Antibody binding to a DUF3906 family protein from Cohnella

The starting design is an antibody Fv that sits across a helix and neighboring strands of its target, a DUF3906 family protein from Cohnella. All structures and binding effects described here are computed, and none has been measured. Residues are numbered sequentially along each chain, without an antibody numbering scheme.

Target: MFLYKLEVALEDKTVFMIVMGDSDEEVMNEAESHLSKYFVVPPKVREIVLVEKKRANKGAAYVLDRD

Starting design: VH: QVQLQESGPGLVKPSETLSLTCTVSGGSISSRSWTWIRQPPGKGLEWIGYIDDDGDTKYNPSLKSRVTISVDTSKSQFSLKLSSVTAADTAVYYCATEGDDDGYVQGLMGVWGHGTTVTVSS VL: DIQMTQSPSSVSASVGDRVTITCRASQGIYTSLAWYQQKPGKAPKLLIYAAKKLQSGVPSRFSGSGSGTDFTLTISSLQPEDFATYYCQQSFYKVITFGQGTKVEIK

A model of the two together, with the target as the first chain:
Amino acid sequence: MFLYKLEVALEDKTVFMIVMGDSDEEVMNEAESHLSKYFVVPPKVREIVLVEKKRANKGAAYVLDRD
Amino acid sequence: QVQLQESGPGLVKPSETLSLTCTVSGGSISSRSWTWIRQPPGKGLEWIGYIDDDGDTKYNPSLKSRVTISVDTSKSQFSLKLSSVTAADTAVYYCATEGDDDGYVQGLMGVWGHGTTVTVSS
Amino acid sequence: DIQMTQSPSSVSASVGDRVTITCRASQGIYTSLAWYQQKPGKAPKLLIYAAKKLQSGVPSRFSGSGSGTDFTLTISSLQPEDFATYYCQQSFYKVITFGQGTKVEIK
Repeated sequence: MFLYKLEVALEDKTVFMIVMGDSDEEVMNEAESHLSKYFVVPPKVREIVLVEKKRANKGAAYVLDRD
Repeated sequence: QVQLQESGPGLVKPSETLSLTCTVSGGSISSRSWTWIRQPPGKGLEWIGYIDDDGDTKYNPSLKSRVTISVDTSKSQFSLKLSSVTAADTAVYYCATEGDDDGYVQGLMGVWGHGTTVTVSS
Repeated sequence: DIQMTQSPSSVSASVGDRVTITCRASQGIYTSLAWYQQKPGKAPKLLIYAAKKLQSGVPSRFSGSGSGTDFTLTISSLQPEDFATYYCQQSFYKVITFGQGTKVEIK
């Protein structure tokens, strides 16, 4: 089990997505579904980039720095 | 930094079982996936399989009926057994794992052993 | 099964040249692609992961690009120590596959 950090380029902005999964295939195939649940109108996805992954051990985290 | 060293017989007879050990030093054997790769003389890399940190294995479909990968945490070792070998199994065998600095573990081999040559011959 | 096809099979170039190696996946793999360098008699060395990220300690003359099915490894200014065979590897599926390799020869 891994904790993934994805960078998703949309038409007008970039979002980060944190996803748990067992493989890159599983996580990437689920990514657009997660976007559809979050946004009222399904966004056009330009690119999905795997930024990082690490083992999803207790206490694993990514820090997302926002000003 | 974790270091890896392959060991085992350099010569194996046809139809017997090839058995290799990878000894892990300079780091923990836990919380990593452990991979075996081979390279026949003059040819490219062929992935054999891995064992992950929860004991789950995944094998190359072309080999999976003959392959067993296991780990012995008390000896800081993981092993490869390949049954019913033929001349086509002659290769350099590498063990590998992820490096310490990226956490990107599946399918990535940031640390490799030195390789051990196995010849299958009568 | 996913197949990884590299081109060219070999390239001869001079020190200082820009060298480009391509890798094509038979199915889309997003950016789940790595590049390895192997010198004769030695184990492979990871150069690039996630299509474009440099592994620690890898010189900045190496770069990777691409997503989906078409990927490129570029050496911006070839050095004598870059004589090697280069392999791409997909990590999108749990079953791992390598490309067949590209040999770079220094003239």

On the heavy-chain side, Asp53 and Glu98 form salt bridges with target Arg55, and Tyr104 rests on target Leu50. Light-chain Tyr30, Ser32, Phe92 and Tyr93 meet the target helix bearing Asp24, Glu25 and Met28. Each mutant is built on and compared with the best design so far, called the template.

Heavy-chain Val105Ser is paired with light-chain Tyr93Phe. The valine makes no steady contact, and the tyrosine lies against target Glu25. This mutant is predicted to bind better and becomes the template. Ser105 grazes target Phe2, Lys53 and Arg55, and Phe93 still meets Glu25. A small polar residue may fit better beside these basic side chains, although neither change is tested alone.

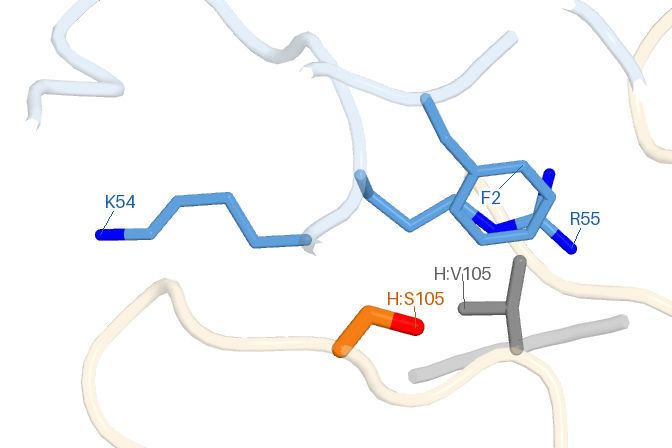
Heavy-chain Val105Ser near target Phe2, Lys54 and Arg55, with the old binder overlaid on the new pose; close-ups show old side chains gray, new ones orange and target residues blue. These views use one predicted model apiece and draw its polar contacts as dashes; the text follows the consensus of the predictions, so the two can differ.

Light-chain Ser32Asn/Lys94Arg alters a hydrogen-bond partner of target Asp24 and a lysine lying against target Asp22 and Ser23. The predicted interaction is greatly weakened. No reliable binding arrangement emerges, so the cause is uncertain, but both replacements are larger and may crowd the site.

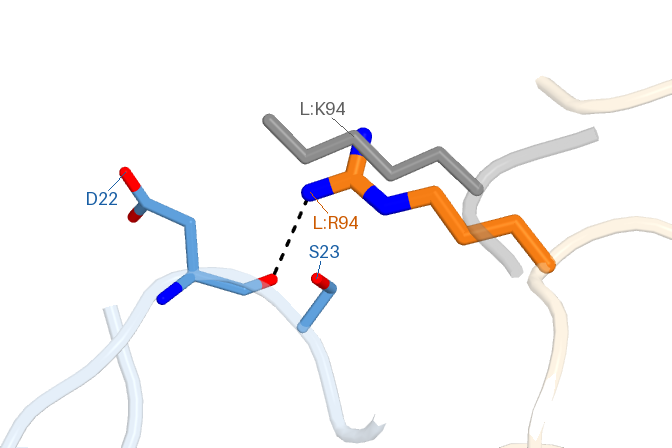
Light-chain Lys94Arg with target Asp22 and Ser23.

Heavy-chain Asp102Ser/Met109Ile, at positions without steady contacts, accompanies light-chain Ser91Asp, where the serine brushes target Asp24. A gain in affinity is predicted, and all three changes enter the template. Heavy-chain Tyr104 gains packing against target Glu52 and Tyr62, perhaps because its loop settles differently. The changed residues' own contacts do not explain the gain: the heavy-chain pair still make none steadily, and Asp91 puts a like charge near Asp24.

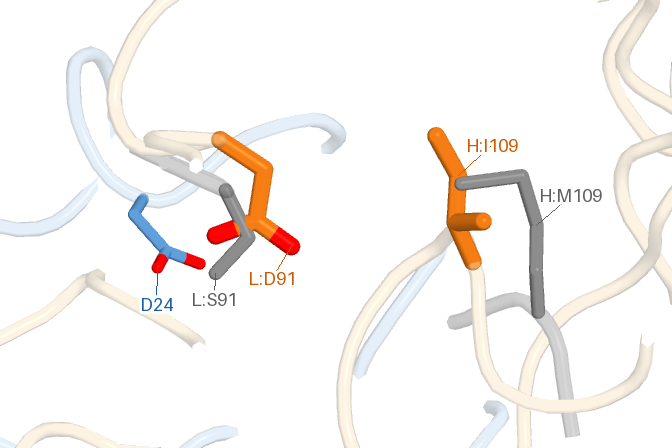
Light-chain Ser91Asp and heavy-chain Met109Ile, with target Asp24.

Heavy-chain Gly103Lys/light-chain Ser32Tyr replaces a glycine that skims target Lys54 and the serine bonded to target Asp24. The modelled complex is far less tight than the template's. Lys103 finds no steady partner, while Tyr32 keeps the hydrogen bond and adds packing on target Met28 and Leu50. However, the antibody shifts, and heavy-chain Asp52 and Glu98 lose their salt bridges to target Arg55. The added bulk may buy local contacts at the expense of distant ones.

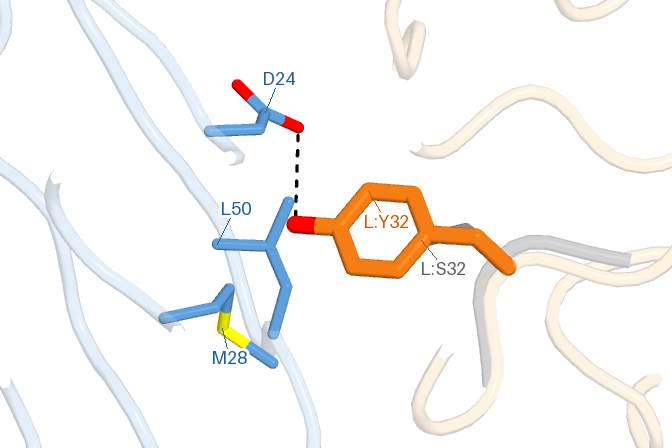
Light-chain Ser32Tyr with target Asp24, Met28 and Leu50, the old binder overlaid on the new pose.

In heavy-chain Asp53Tyr/light-chain Lys53Arg, the original aspartate pairs with target Arg55 and bonds to the backbone of target Met1, while the lysine bonds to that of target Val51. The mutant is predicted to bind worse and is dropped. The new arginine keeps the Val51 bond. Tyr53 lies against Arg55 and bonds to target Asn57, which probably does not repay the lost salt bridge and Met1 bond.

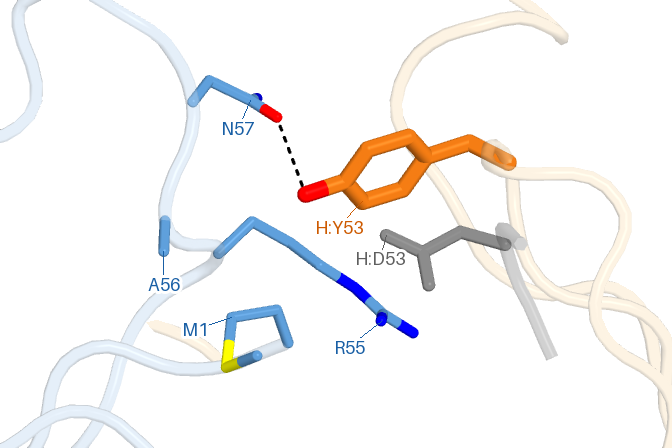
Heavy-chain Asp53Tyr with target Met1, Arg55, Ala56 and Asn57.

Heavy-chain Ser31Tyr/Tyr104Lys changes a serine bonded to target Asn57 and the ring resting on target Glu52, Lys54 and Tyr62. The computed interaction is weakened. Tyr31 stays in touch with Asn57 and Arg55, but Lys104 holds no steady contact. A flexible, charged side chain seems a poor substitute for tyrosine on this patch.

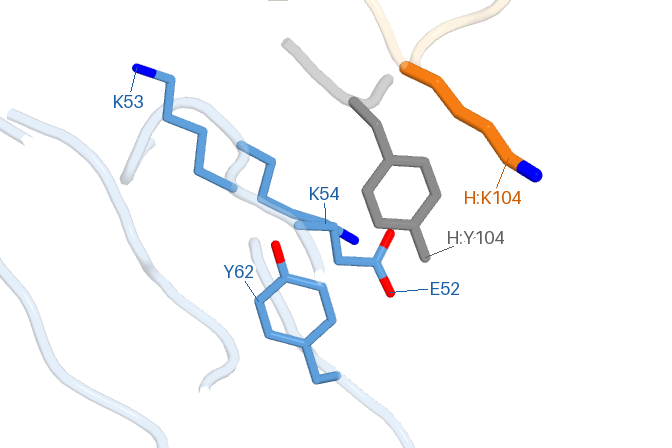
Heavy-chain Tyr104Lys with target Glu52, Lys53, Lys54 and Tyr62.

Heavy-chain Tyr104Phe/light-chain Phe92Tyr removes a hydroxyl from that same ring and adds one to the ring covering target Asp24, Glu25 and Met28. The prediction is a loss in affinity. Tyr92 keeps the old contacts, including a backbone hydrogen bond with Glu25. Phe104 loses its packing, and heavy-chain Ser105 loses a backbone bond that the template makes with target Lys53. An aromatic ring alone appears insufficient at position 104.

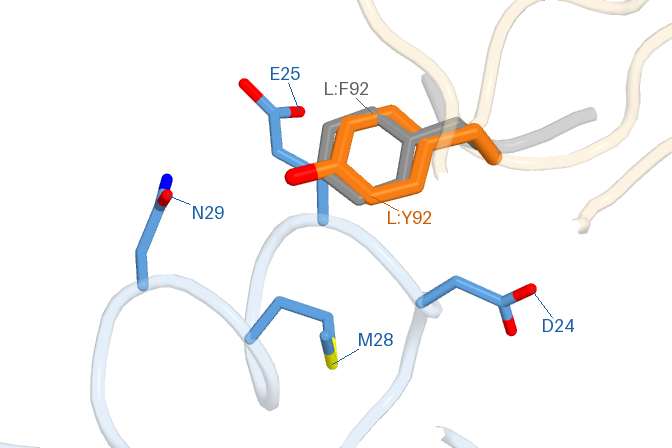
Light-chain Phe92Tyr with target Asp24, Glu25, Met28 and Asn29.

Heavy-chain Arg32Trp/Asp52Thr is combined with light-chain Tyr30Val. The arginine grazes target Arg55, the aspartate forms a salt bridge with it, and the tyrosine covers target Met28. This complex is expected to be much less tight than the template's. The antibody cannot be placed with confidence, plausibly because both ends of the interface lose support together.

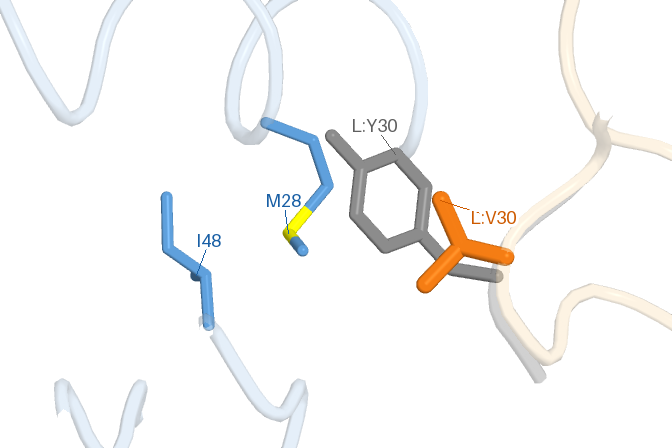
Light-chain Tyr30Val with target Met28 and Ile48, the mutant overlaid on the earlier pose.

Heavy-chain Lys58Asn/light-chain Phe93Tyr changes a lysine with no steady contact and restores the original ring beside target Glu25. The mutant is predicted to bind better and is adopted as the template. Asn58 has no steady partner either, and Tyr93 packs as the phenylalanine does, so the contacts leave the gain unexplained. Opposite swaps at position 93 have each accompanied an improvement, suggesting that either ring serves.

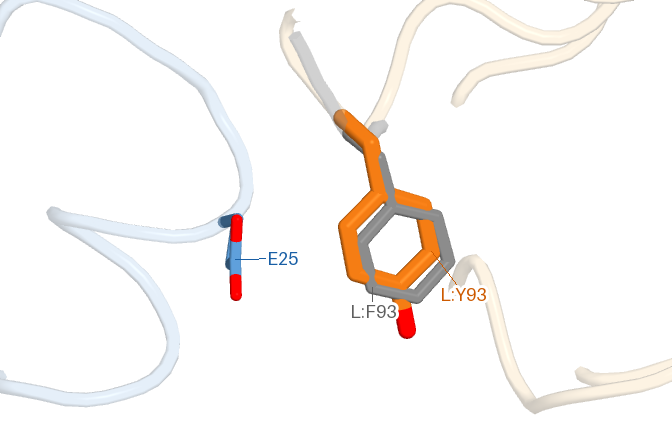
Light-chain Phe93Tyr with target Glu25.

Heavy-chain Tyr104Phe/Leu108Gly alters the tyrosine on target Glu52, Lys54 and Tyr62 and a leucine against target Phe2. The predicted interaction is sharply weakened. Neither new residue makes steady contact, and the bond between heavy-chain Ser105 and target Lys53 again disappears. The repeat suggests that the tyrosine hydroxyl helps seat this loop, with glycine probably adding flexibility while removing hydrophobic contact.

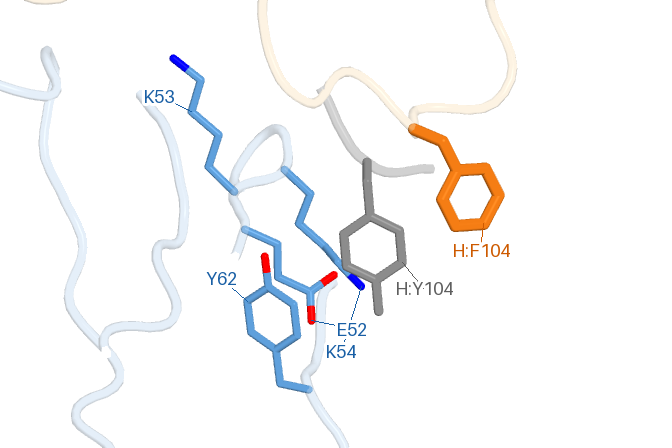
Heavy-chain Tyr104Phe with target Glu52, Lys53, Lys54 and Tyr62.

Heavy-chain Ser31Asp/light-chain Tyr93Met replaces the serine bonded to target Arg55 and Asn57 and the ring on target Glu25. The prediction shows no real difference in affinity, and the template stays. Both new residues only brush those partners, which suggests that these contacts are secondary.

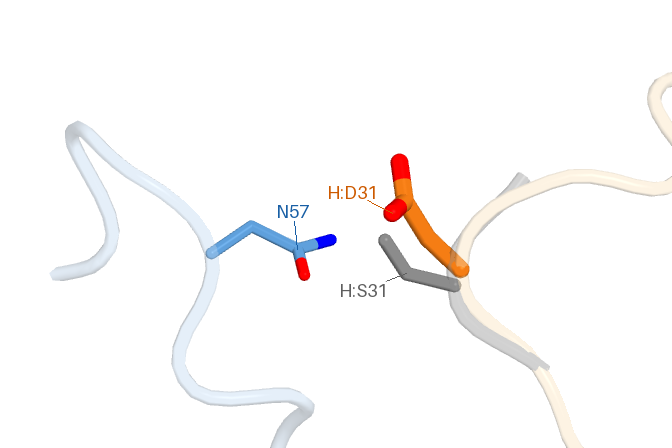
Heavy-chain Ser31Asp with target Asn57.

Light-chain Asp91Gln/Lys94Asn removes the like charge near target Asp24 and the lysine against target Asp22 and Ser23. The computed complex is far less tight than the template's. The antibody shifts, with Gln91 grazing target Asp24 and Lys53, and Asn94 only just reaching Ser23. Losing a long, positive side chain beside an acidic patch may outweigh any relief of repulsion.

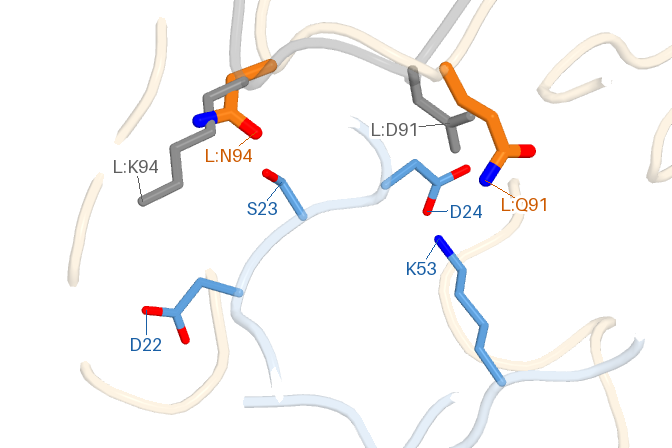
Light-chain Asp91Gln/Lys94Asn with target Asp22, Ser23, Asp24 and Lys53.

Heavy-chain Ser33Tyr/light-chain Ser32Arg enlarges two serines, the first skimming target Arg55 and the second bonded to target Asp24. The mutant is predicted to bind far worse and is discarded. No dependable model of the complex results. Arginine could in principle pair with Asp24, but there may be too little room at either position.

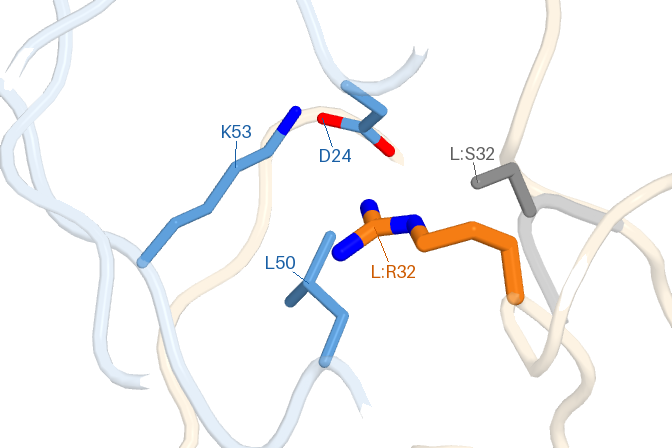
Light-chain Ser32Arg with target Asp24, Leu50 and Lys53.

Light-chain Tyr30Asp/Thr31Pro/Phe92Asn replaces both rings on target Met28 and a threonine that brushes target Leu50. The modelled interaction is severely weakened, and the antibody's position is unresolved. Small polar residues probably cover the methionine poorly, and proline may also distort the loop.

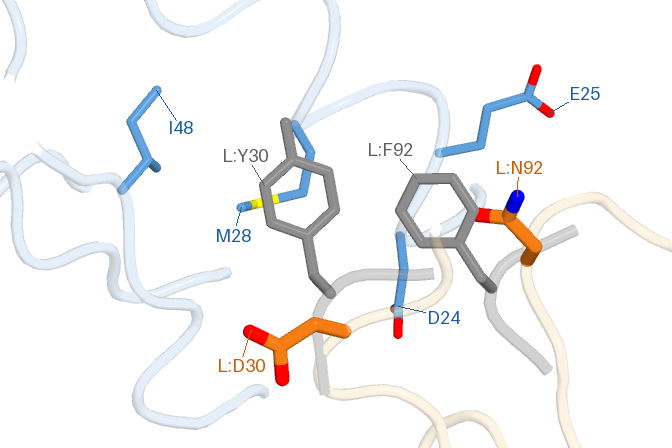
Light-chain Tyr30Asp and Phe92Asn with target Asp24, Glu25, Met28 and Ile48, the mutant overlaid on the earlier pose.

Heavy-chain Asp52Tyr/light-chain Phe92Lys exchanges a salt-bridge partner of target Arg55 and the ring on the target helix. A large loss in affinity is predicted. The antibody moves: Tyr52 lies against Arg55, which now pairs with heavy-chain Asp54 and Asp56 and no longer with Asp53. Lys92 forms a salt bridge with target Glu25 but gives up target Met28 and the backbone bond to Glu25. The new charge pairs apparently cannot replace the original fit.

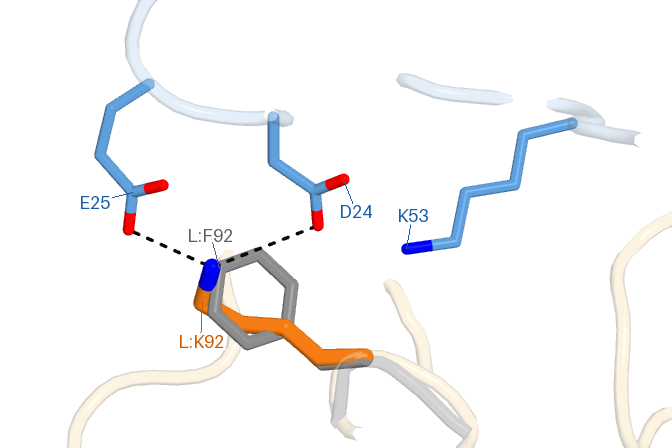
Light-chain Phe92Lys with target Asp24, Glu25 and Lys53, the old binder overlaid on the new pose.

Heavy-chain Asp52Tyr is next joined to light-chain Ser32Lys/Lys94Met, at residues that meet target Arg55, Asp24 and the Asp22–Ser23 pair, respectively. The predicted complex is much less tight than the template's, with no trustworthy orientation. Each position also features in other large losses, so none can be singled out.

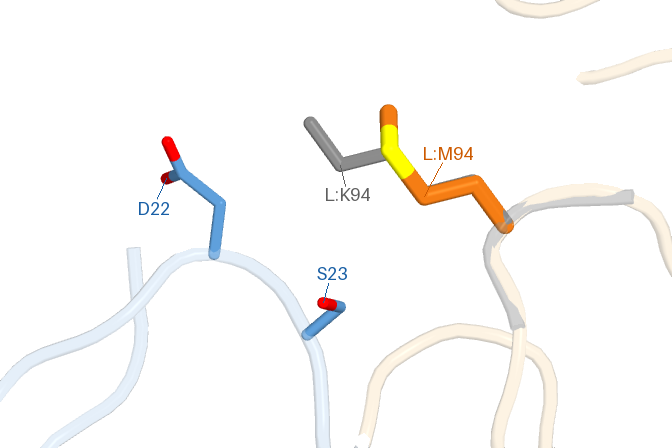
Light-chain Lys94Met with target Asp22 and Ser23, the mutant overlaid on the earlier pose.

Heavy-chain Ser105Phe/light-chain Phe92Lys alters the serine nestled against target Phe2 and Lys53, along with the ring on the target helix. The mutant is predicted to bind far worse and is set aside. Its placement is too uncertain to assign contacts. Phenylalanine may be too bulky at position 105, although Phe92Lys could account for the loss.

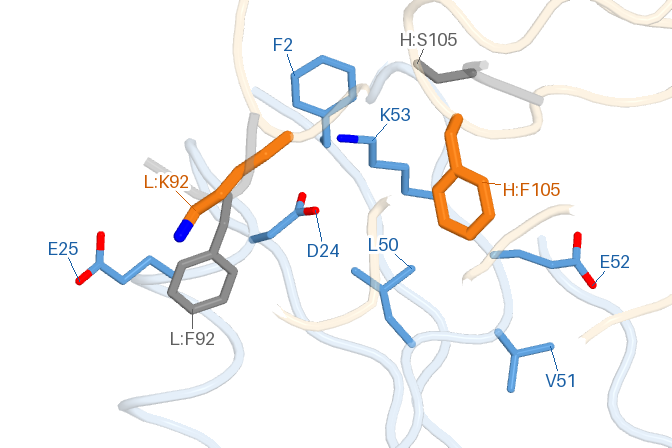
Heavy-chain Ser105Phe and light-chain Phe92Lys with target Phe2, Asp24, Glu25 and Leu50 through Lys53.

The best design overall carries heavy-chain Lys58Asn/Asp102Ser/Val105Ser/Met109Ile and light-chain Ser91Asp, with light-chain Tyr93 restored. It is predicted to bind far better than the starting design, although confidence in its interface is moderate.

Final design: VH: QVQLQESGPGLVKPSETLSLTCTVSGGSISSRSWTWIRQPPGKGLEWIGYIDDDGDTNYNPSLKSRVTISVDTSKSQFSLKLSSVTAADTAVYYCATEGDDSGYSQGLIGVWGHGTTVTVSS VL: DIQMTQSPSSVSASVGDRVTITCRASQGIYTSLAWYQQKPGKAPKLLIYAAKKLQSGVPSRFSGSGSGTDFTLTISSLQPEDFATYYCQQDFYKVITFGQGTKVEIK

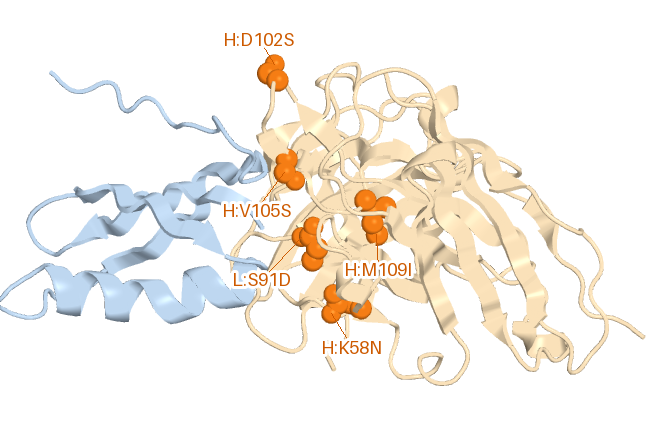
The final complex, with the target pale blue, the binder pale orange and side chains that differ from the start as orange spheres.

The predictions favor a binder that holds both ends of this site, with the caveat that every mutant combines changes. Target Arg55 is best met by acidic side chains at heavy-chain 52, 53 and 98. The nearby strands suit heavy-chain Tyr104 with its hydroxyl, a small Ser105 whose backbone bonds to target Lys53, and hydrophobic Leu108 on target Phe2. At the helix, the favored arrangement has rings at light-chain 30 and 92 over target Met28, a small hydrogen-bonding Ser32 at target Asp24, and Lys94 beside target Asp22 and Ser23. Heavy-chain 31 and light-chain 93 appear more tolerant. The predictions disfavor enlarging light-chain Ser32, replacing the acids around Arg55 with tyrosine, and trading the rings on the helix for polar or charged residues.